# Designing a minibinder against a Tdi1 domain protein

The target was a T6SS immunity protein Tdi1 domain-containing protein from Burkholderiales.

Target sequence: MTYVLFHEPQPIERLGCWQRKLPPFTHVAGYSGLGHFFLHNAQTSEFAVCHPFRQAYKSYGVFESVAAFESTVLQDAGFAMYVLRPSHQAAIAERLGALGQDEVYIPRPYPFLGGTEAPESYEKGDFWVFAEIVGMCHGFA

Starting binder sequence: MEERREETREELKRLIEQLRQRRNAGQLTSSRARAFSRFFRPEDADIMTDENVEKVLAAAKKVKSQ

Modelled complex:
Amino acid sequence: MTYVLFHEPQPIERLGCWQRKLPPFTHVAGYSGLGHFFLHNAQTSEFAVCHPFRQAYKSYGVFESVAAFESTVLQDAGFAMYVLRPSHQAAIAERLGALGQDEVYIPRPYPFLGGTEAPESYEKGDFWVFAEIVGMCHGFA
Amino acid sequence: MEERREETREELKRLIEQLRQRRNAGQLTSSRARAFSRFFRPEDADIMTDENVEKVLAAAKKVKSQ
Repeated sequence: MTYVLFHEPQPIERLGCWQRKLPPFTHVAGYSGLGHFFLHNAQTSEFAVCHPFRQAYKSYGVFESVAAFESTVLQDAGFAMYVLRPSHQAAIAERLGALGQDEVYIPRPYPFLGGTEAPESYEKGDFWVFAEIVGMCHGFA
Repeated sequence: MEERREETREELKRLIEQLRQRRNAGQLTSSRARAFSRFFRPEDADIMTDENVEKVLAAAKKVKSQ
């Protein structure tokens, strides 16, 4: 499984220092195994994907539900190939094993700090703690 | 100018090493401090840009003070 969708979307405040950097999104719908944030605006039903190493997000527009966002965006072949990167995640998992609850694969060092993202250069860690540390390294907190 | 940059980079290295030693001694109580100490090594400062050294140093100081 290359991504996780929460049973219930989590409030954006749970991303700590990121929350003021990601308007208009109010919730985190899930995350990828590589640490992308899936963002949701509960009022408009807009969805986006944040690339935390680049401090950037891309809006994918408005969907009727998380399920519609999943089927249209997360399960799109192009999105899978370029964002979720299932072969890349599989190569990482061969060394580290599958992700447990709230876990993501984290490149060491981070790409914006000079890391290469080679499959052997990953560790497992908690998604929420990962998001906080990356945000601090961008200077948000 | 060149001396200031080297001093900042050396300060980051020392702080990362301090956090690693505290982690090894079981003295880091927050998840942030433990994660930071696990994902940074002193030698990483040598491959960072000067801007990134400044940002990571600021993060390290916040993690240490909490």

All structures and outcomes here are model predictions, and experiments might show otherwise.

## Arginine 32 to lysine, phenylalanine 36 to tryptophan

Changing the binder's arginine 32 to lysine and phenylalanine 36 to tryptophan, both in helix 2, was predicted to reduce affinity greatly. Lys32 kept the salt bridge to target Glu132 but lost contact with target Ile133, which Trp36 still touched. Binder Phe39 replaced Phe40 against target Tyr110, suggesting that the bulkier ring may have shifted the fit. The starting design remained the parent.

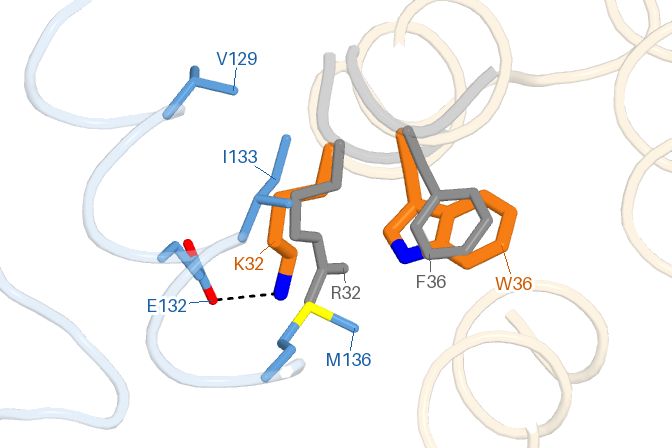
Lys32 and Trp36 near target Glu132 and Ile133, with old side chains gray, new ones orange and target residues blue. Here and below, any dashes link polar atoms that lie close in one sampled model; only those that persist from model to model count as bonds in the text.

## Arginine 32 to proline, asparagine 52 to glutamate

With arginine 32 to proline and asparagine 52 to glutamate installed, the candidate was a far inferior binder in prediction. No reliable pose emerged. Proline tends to disrupt helices, while glutamate could not donate the hydrogen bond that Asn52, in helix 4, had presumably given to the backbone of target Phe112. Either change could have been responsible.

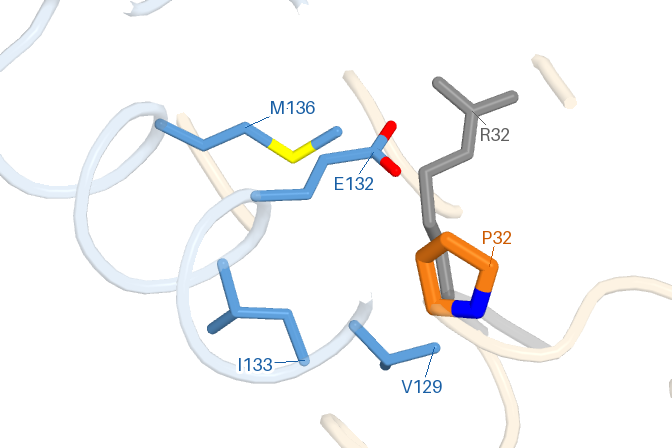
Arginine 32 to proline, near target Glu132 and Ile133.

## Phenylalanine 39 to arginine, phenylalanine 40 to isoleucine

The candidate carrying phenylalanine 39 to arginine and phenylalanine 40 to isoleucine was expected to fall far behind the parent. Its placement was uncertain. At the end of helix 2, Phe39 had rested against target Ile106, Arg108 and Glu123, and the adjoining loop's Phe40 against target Tyr110, Leu113 and Cys137. Removing both rings probably weakened this largely nonpolar packing.

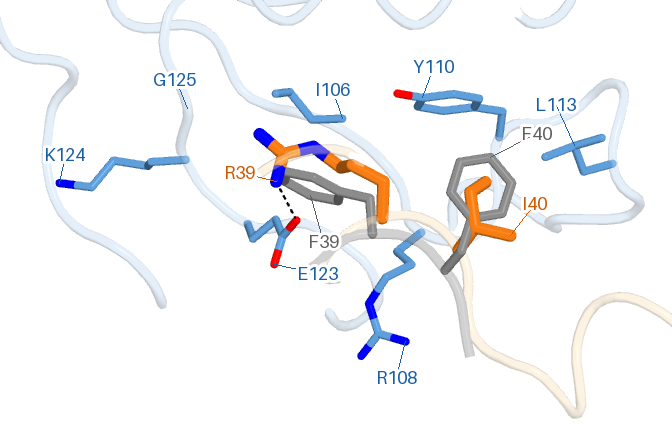
Arg39 and Ile40 with target Ile106, Arg108, Tyr110 and Leu113.

## Arginine 38 to leucine, aspartate 44 to tryptophan

Against the parent, arginine 38 to leucine with aspartate 44 to tryptophan gave much weaker predicted binding. The model could not settle on a complex. Arg38 had hydrogen-bonded to the backbone of target Lys124, and Asp44, in helix 3, had formed a salt bridge with target Arg108. The hydrophobic replacements could reproduce neither interaction, though their separate costs were unknown.

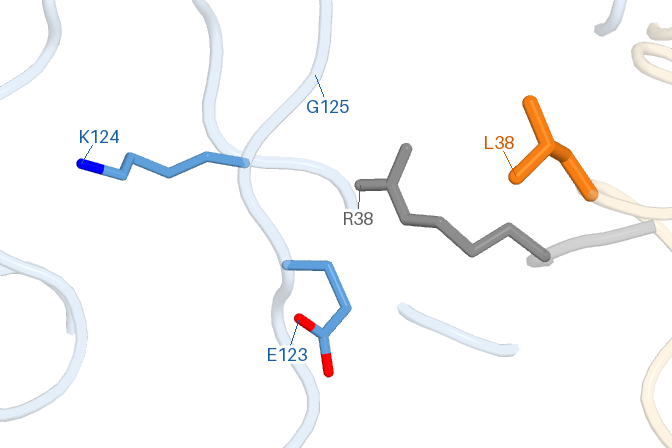
Arginine 38 to leucine, overlaid on the parent's pose near target Glu123 and Lys124.

## Phenylalanine 36 to methionine

Modeling suggested that phenylalanine 36 to methionine greatly loosened binding. Phe36 had lain against target Ile133, and without it the candidate had no dependable pose. Since methionine is also hydrophobic, the ring's flat, rigid shape probably mattered.

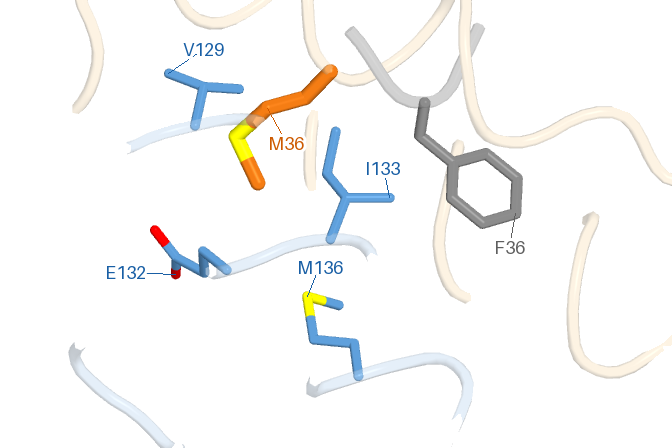
Phenylalanine 36 to methionine, near target Ile133 and Met136.

## Arginine 41 to leucine

The arginine 41 to leucine candidate was computed to bind far less favorably than the parent. This loop arginine had packed against target Arg108 despite their like charges, yet removing the apparent repulsion left no convincing complex. Arginines can stack on one another, which may have helped, but the contacts did not settle the cause.

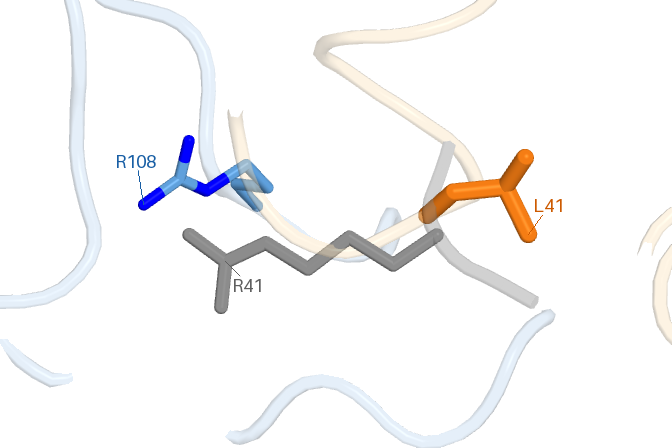
Arginine 41 to leucine, beside target Arg108.

## Isoleucine 47 to leucine

Isoleucine 47 to leucine, in helix 3, was predicted to reduce affinity. Ile47 had sat against target Gly114, whereas leucine only grazed target Pro109, Leu113 and Gly114. Binder Arg32 also lost target Ile133, and binder Arg38 lost its hydrogen bond to target Lys124. Moving the side chain's branch point may have loosened the fit.

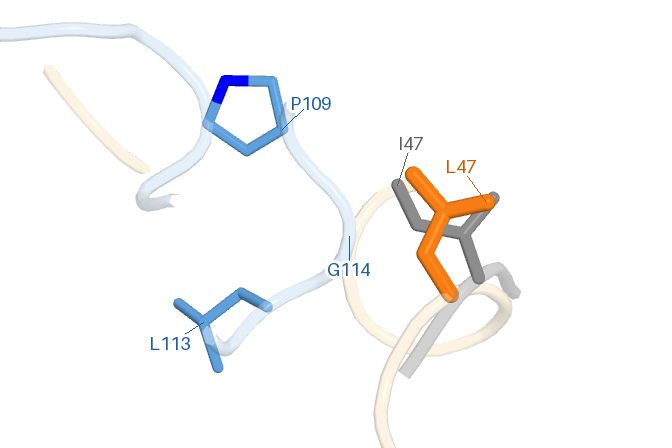
Isoleucine 47 to leucine, with target Pro109, Leu113 and Gly114.

## Arginine 41 to phenylalanine, valine 56 to alanine

With arginine 41 to phenylalanine and valine 56 to alanine, the modeled binder was far inferior. It could not be placed reliably. Val56, in helix 4, had packed against target Leu113 and Cys137, where alanine might leave a gap. Losing Arg41 beside target Arg108 could equally have explained the result.

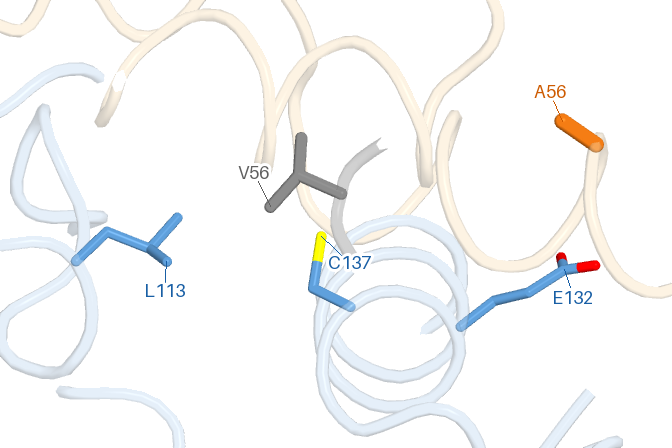
Valine 56 to alanine, overlaid on the parent's pose near target Leu113 and Cys137.

## Lysine 55 to asparagine

Lysine 55 to asparagine, in helix 4, came out ahead of the parent in predicted binding. Lysine had touched only target His138, while asparagine lay against target Cys137, His138 and Gly139. The short, neutral amide apparently fitted the end of this target helix more closely, although binder Ile47 eased away from target Gly114. This candidate became the parent.

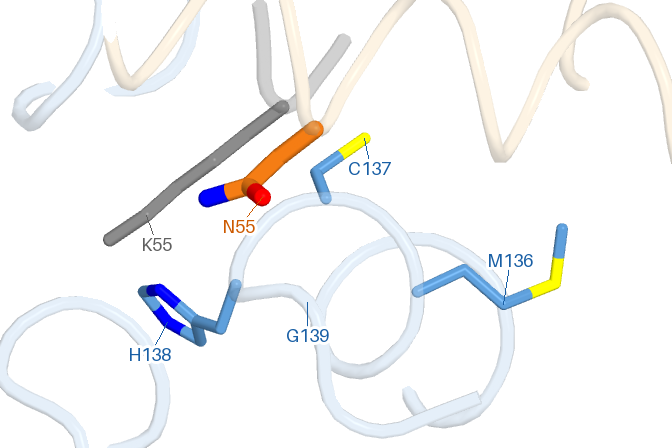
Lysine 55 to asparagine, with target Cys137, His138 and Gly139.

## Isoleucine 47 to leucine, with Asn55 present

Against the new parent, isoleucine 47 to leucine gave roughly equivalent predicted binding. Both side chains merely brushed target Pro109, Leu113 and Gly114, so there was perhaps little packing to lose. Target Arg108 lost its bonds to binder Phe39 and Asp44 without an evident penalty. The parent was retained.

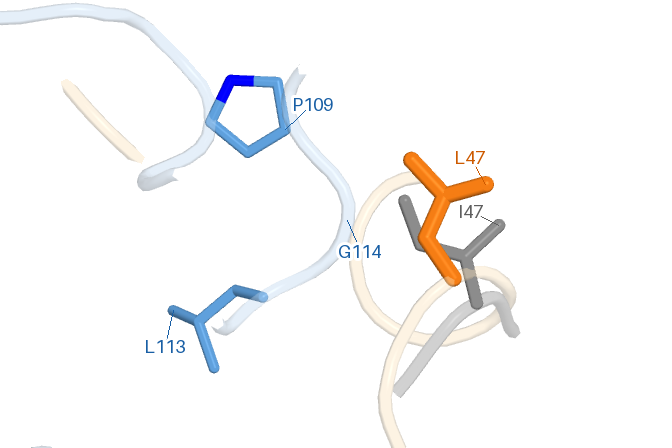
Leucine in place of Ile47, near target Pro109, Leu113 and Gly114.

## Arginine 32 to leucine, lysine 62 to glutamine

The modeled complex suggested that arginine 32 to leucine with lysine 62 to glutamine tightened binding. Leu32 gave up the salt bridge but packed against both target Glu132 and Ile133, where the parent's arginine had reached only Glu132. Gln62, in helix 4, kept lysine's contact with target Met136. Better nonpolar packing was a plausible cause, though neither change was tried alone. Both were carried forward.

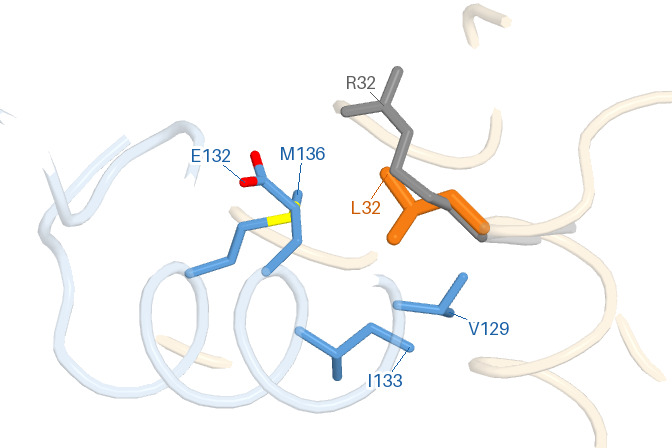
Arginine 32 to leucine, with target Glu132, Ile133 and Met136.

## Methionine 48 to phenylalanine

The methionine 48 to phenylalanine candidate bound far less favorably than the parent in the calculations. No trustworthy pose was found. Met48, in a loop, had packed against target Leu113, and a rigid ring probably could not fit where the flexible chain had.

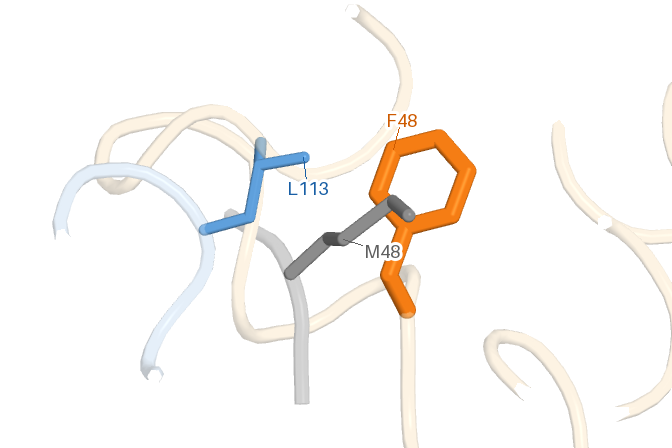
Methionine 48 to phenylalanine, overlaid on the parent's pose beside target Leu113.

## Phenylalanine 36 to tyrosine, phenylalanine 39 to leucine

Phenylalanine 36 to tyrosine with phenylalanine 39 to leucine was predicted to be about neutral for affinity. Tyr36 kept a ring against target Ile133. Leu39 exchanged phenylalanine's partners for target Tyr110 and Ile133. Target Arg108 gained a hydrogen bond from the backbone of binder Arg38 but lost binder residues 39, 41 and 44. Gains and losses apparently balanced, and neither change was kept.

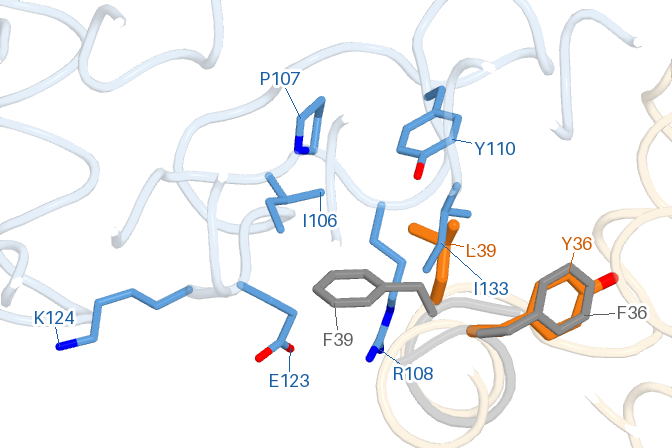
Tyr36 and Leu39 with target Ile106, Arg108, Tyr110 and Ile133.

## Isoleucine 47 to methionine, alanine 59 to isoleucine

With isoleucine 47 to methionine and alanine 59 to isoleucine installed, the predicted binder was inferior. Met47 lost target Gly114 and only skimmed target Leu113. Ile59, in helix 4, added target Cys137 to alanine's contact with target Met136. However, binder Phe36 left target Ile133, and binder Phe39 lost its backbone hydrogen bond to target Arg108. The added bulk may have displaced these contacts.

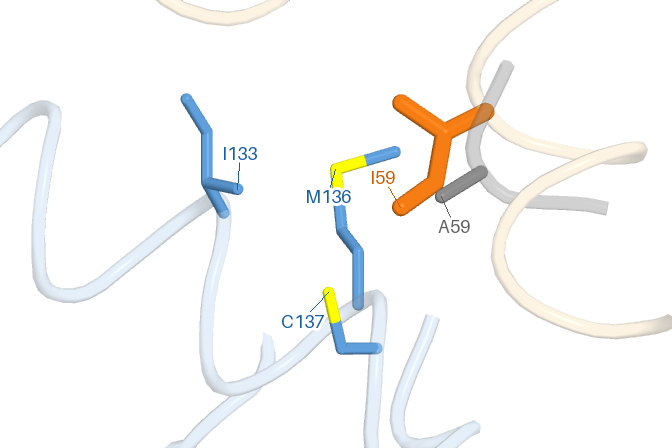
Alanine 59 to isoleucine, with target Ile133, Met136 and Cys137.

## Isoleucine 47 to leucine, with Leu32, Asn55 and Gln62 present

In this background, isoleucine 47 to leucine fell behind the parent in predicted binding, although binder Asn55 gained a hydrogen bond to the backbone of target Cys137. Ile47 had regained its packing against target Gly114, and leucine gave it up. The change thus seemed costly whenever the parent had that contact to lose.

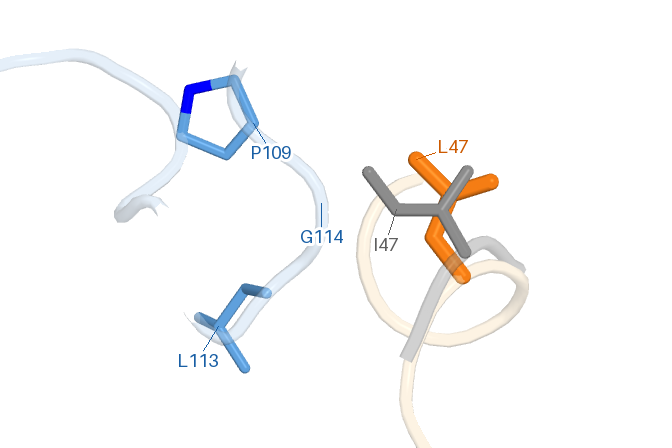
Isoleucine 47 to leucine, beside target Leu113 and Gly114.

## Arginine 38 to asparagine, phenylalanine 39 to isoleucine

Compared with the parent, arginine 38 to asparagine with phenylalanine 39 to isoleucine gave stronger predicted binding. Asn38 surrendered a salt bridge to target Glu123 and the hydrogen bond to target Lys124, making only glancing contact with target Arg108. Ile39 kept target Ile106 and the backbone hydrogen bond to target Arg108, and gained target Tyr110, while binder Leu32 reached target Met136. Closer hydrophobic packing may have outweighed the polar losses. The pair passed together into the new parent.

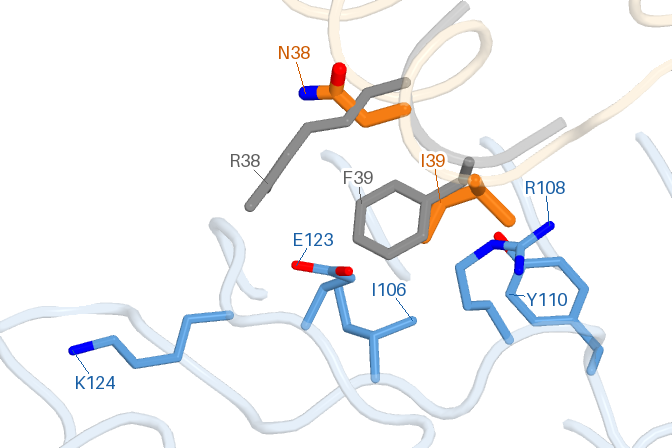
Asn38 and Ile39 with target Ile106, Arg108, Tyr110, Glu123 and Lys124.

## Phenylalanine 40 to isoleucine, asparagine 55 to arginine

The model suggested that phenylalanine 40 to isoleucine with asparagine 55 to arginine greatly loosened binding. Ile40 touched target Ile133 but abandoned target Tyr110, Leu113 and Cys137. Arg55 hydrogen-bonded to the backbone of target His138 but lost target Cys137 and Gly139, and binder Asp44 lost its salt bridge. Both candidates with Ile40 had fared very poorly, implicating the missing ring, although each carried another change.

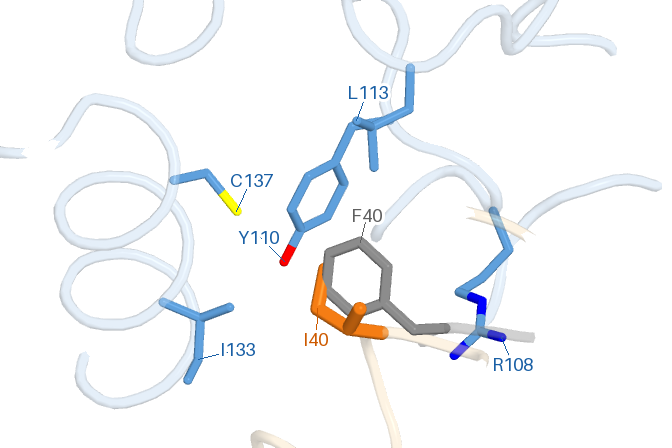
Phenylalanine 40 to isoleucine, with target Tyr110, Leu113, Ile133 and Cys137.

## Methionine 48 to phenylalanine, with Asn38 and Ile39 present

In this parent, methionine 48 to phenylalanine was computed to bind far less favorably. Once more the candidate had no reliable pose, which strengthened the inference that the space beside target Leu113 suited methionine better than a ring.

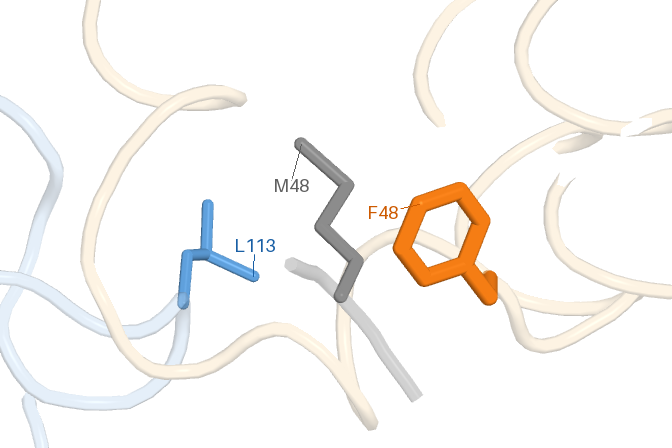
Phenylalanine in place of Met48, overlaid on the parent's pose near target Leu113.

## Phenylalanine 36 to glutamine

Phenylalanine 36 to glutamine was predicted to reduce affinity greatly. The complex could not be modeled with confidence. A flexible, polar amide was probably a poor substitute for the ring against target Ile133, consistent with the earlier methionine result.

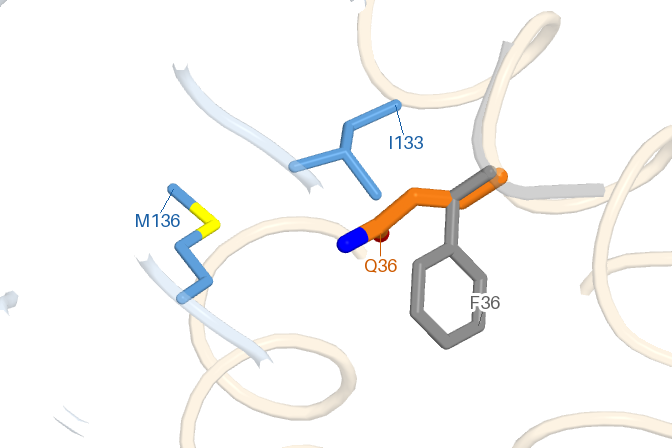
Phenylalanine 36 to glutamine, near target Ile133 and Met136.

## The final design and what the target wants

The best design carried Leu32, Asn38, Ile39, Asn55 and Gln62. It had a confidently modeled interface and was predicted to bind far better than the starting design.

Final binder sequence: MEERREETREELKRLIEQLRQRRNAGQLTSSLARAFSNIFRPEDADIMTDENVENVLAAAKQVKSQ

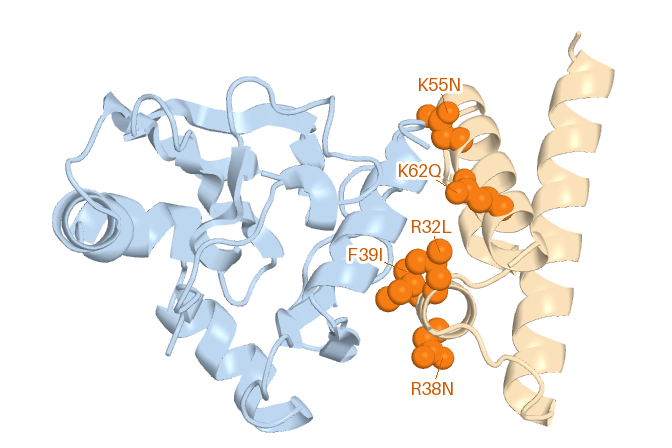
The whole final complex, with the target pale blue, the binder pale orange and side chains that differ from the start as orange spheres.

The predictions favored hydrophobic packing on two neighboring target surfaces. On the target helix bearing Ile133 and Met136, they favored binder Leu32 and a six-membered ring at position 36: phenylalanine, or tyrosine in one pairing. Along the target stretch from Ile106 to Gly114, they favored branched Ile39, aromatic Phe40, Ile47 and flexible Met48. Binder Val56 and Ala59 completed the packing against target Cys137 and Met136, though neither was varied alone.

Among the binder's polar positions, the clearest predicted gain came from a short, neutral asparagine at 55, beside target Cys137 to Gly139. The predictions also favored keeping Arg41, despite its like charge with target Arg108. Asp44 and Asn52 retained their bonds to target Arg108 and Phe112, with support only from paired changes. The salt bridges from binder positions 32 and 38 appeared dispensable.

The clearest binder changes to avoid, by prediction, were methionine or glutamine at 36, leucine at 41 and phenylalanine at 48, with leucine at 47 neutral at best. Paired changes also argued against tryptophan at 36, isoleucine at 40 and proline within helix 2.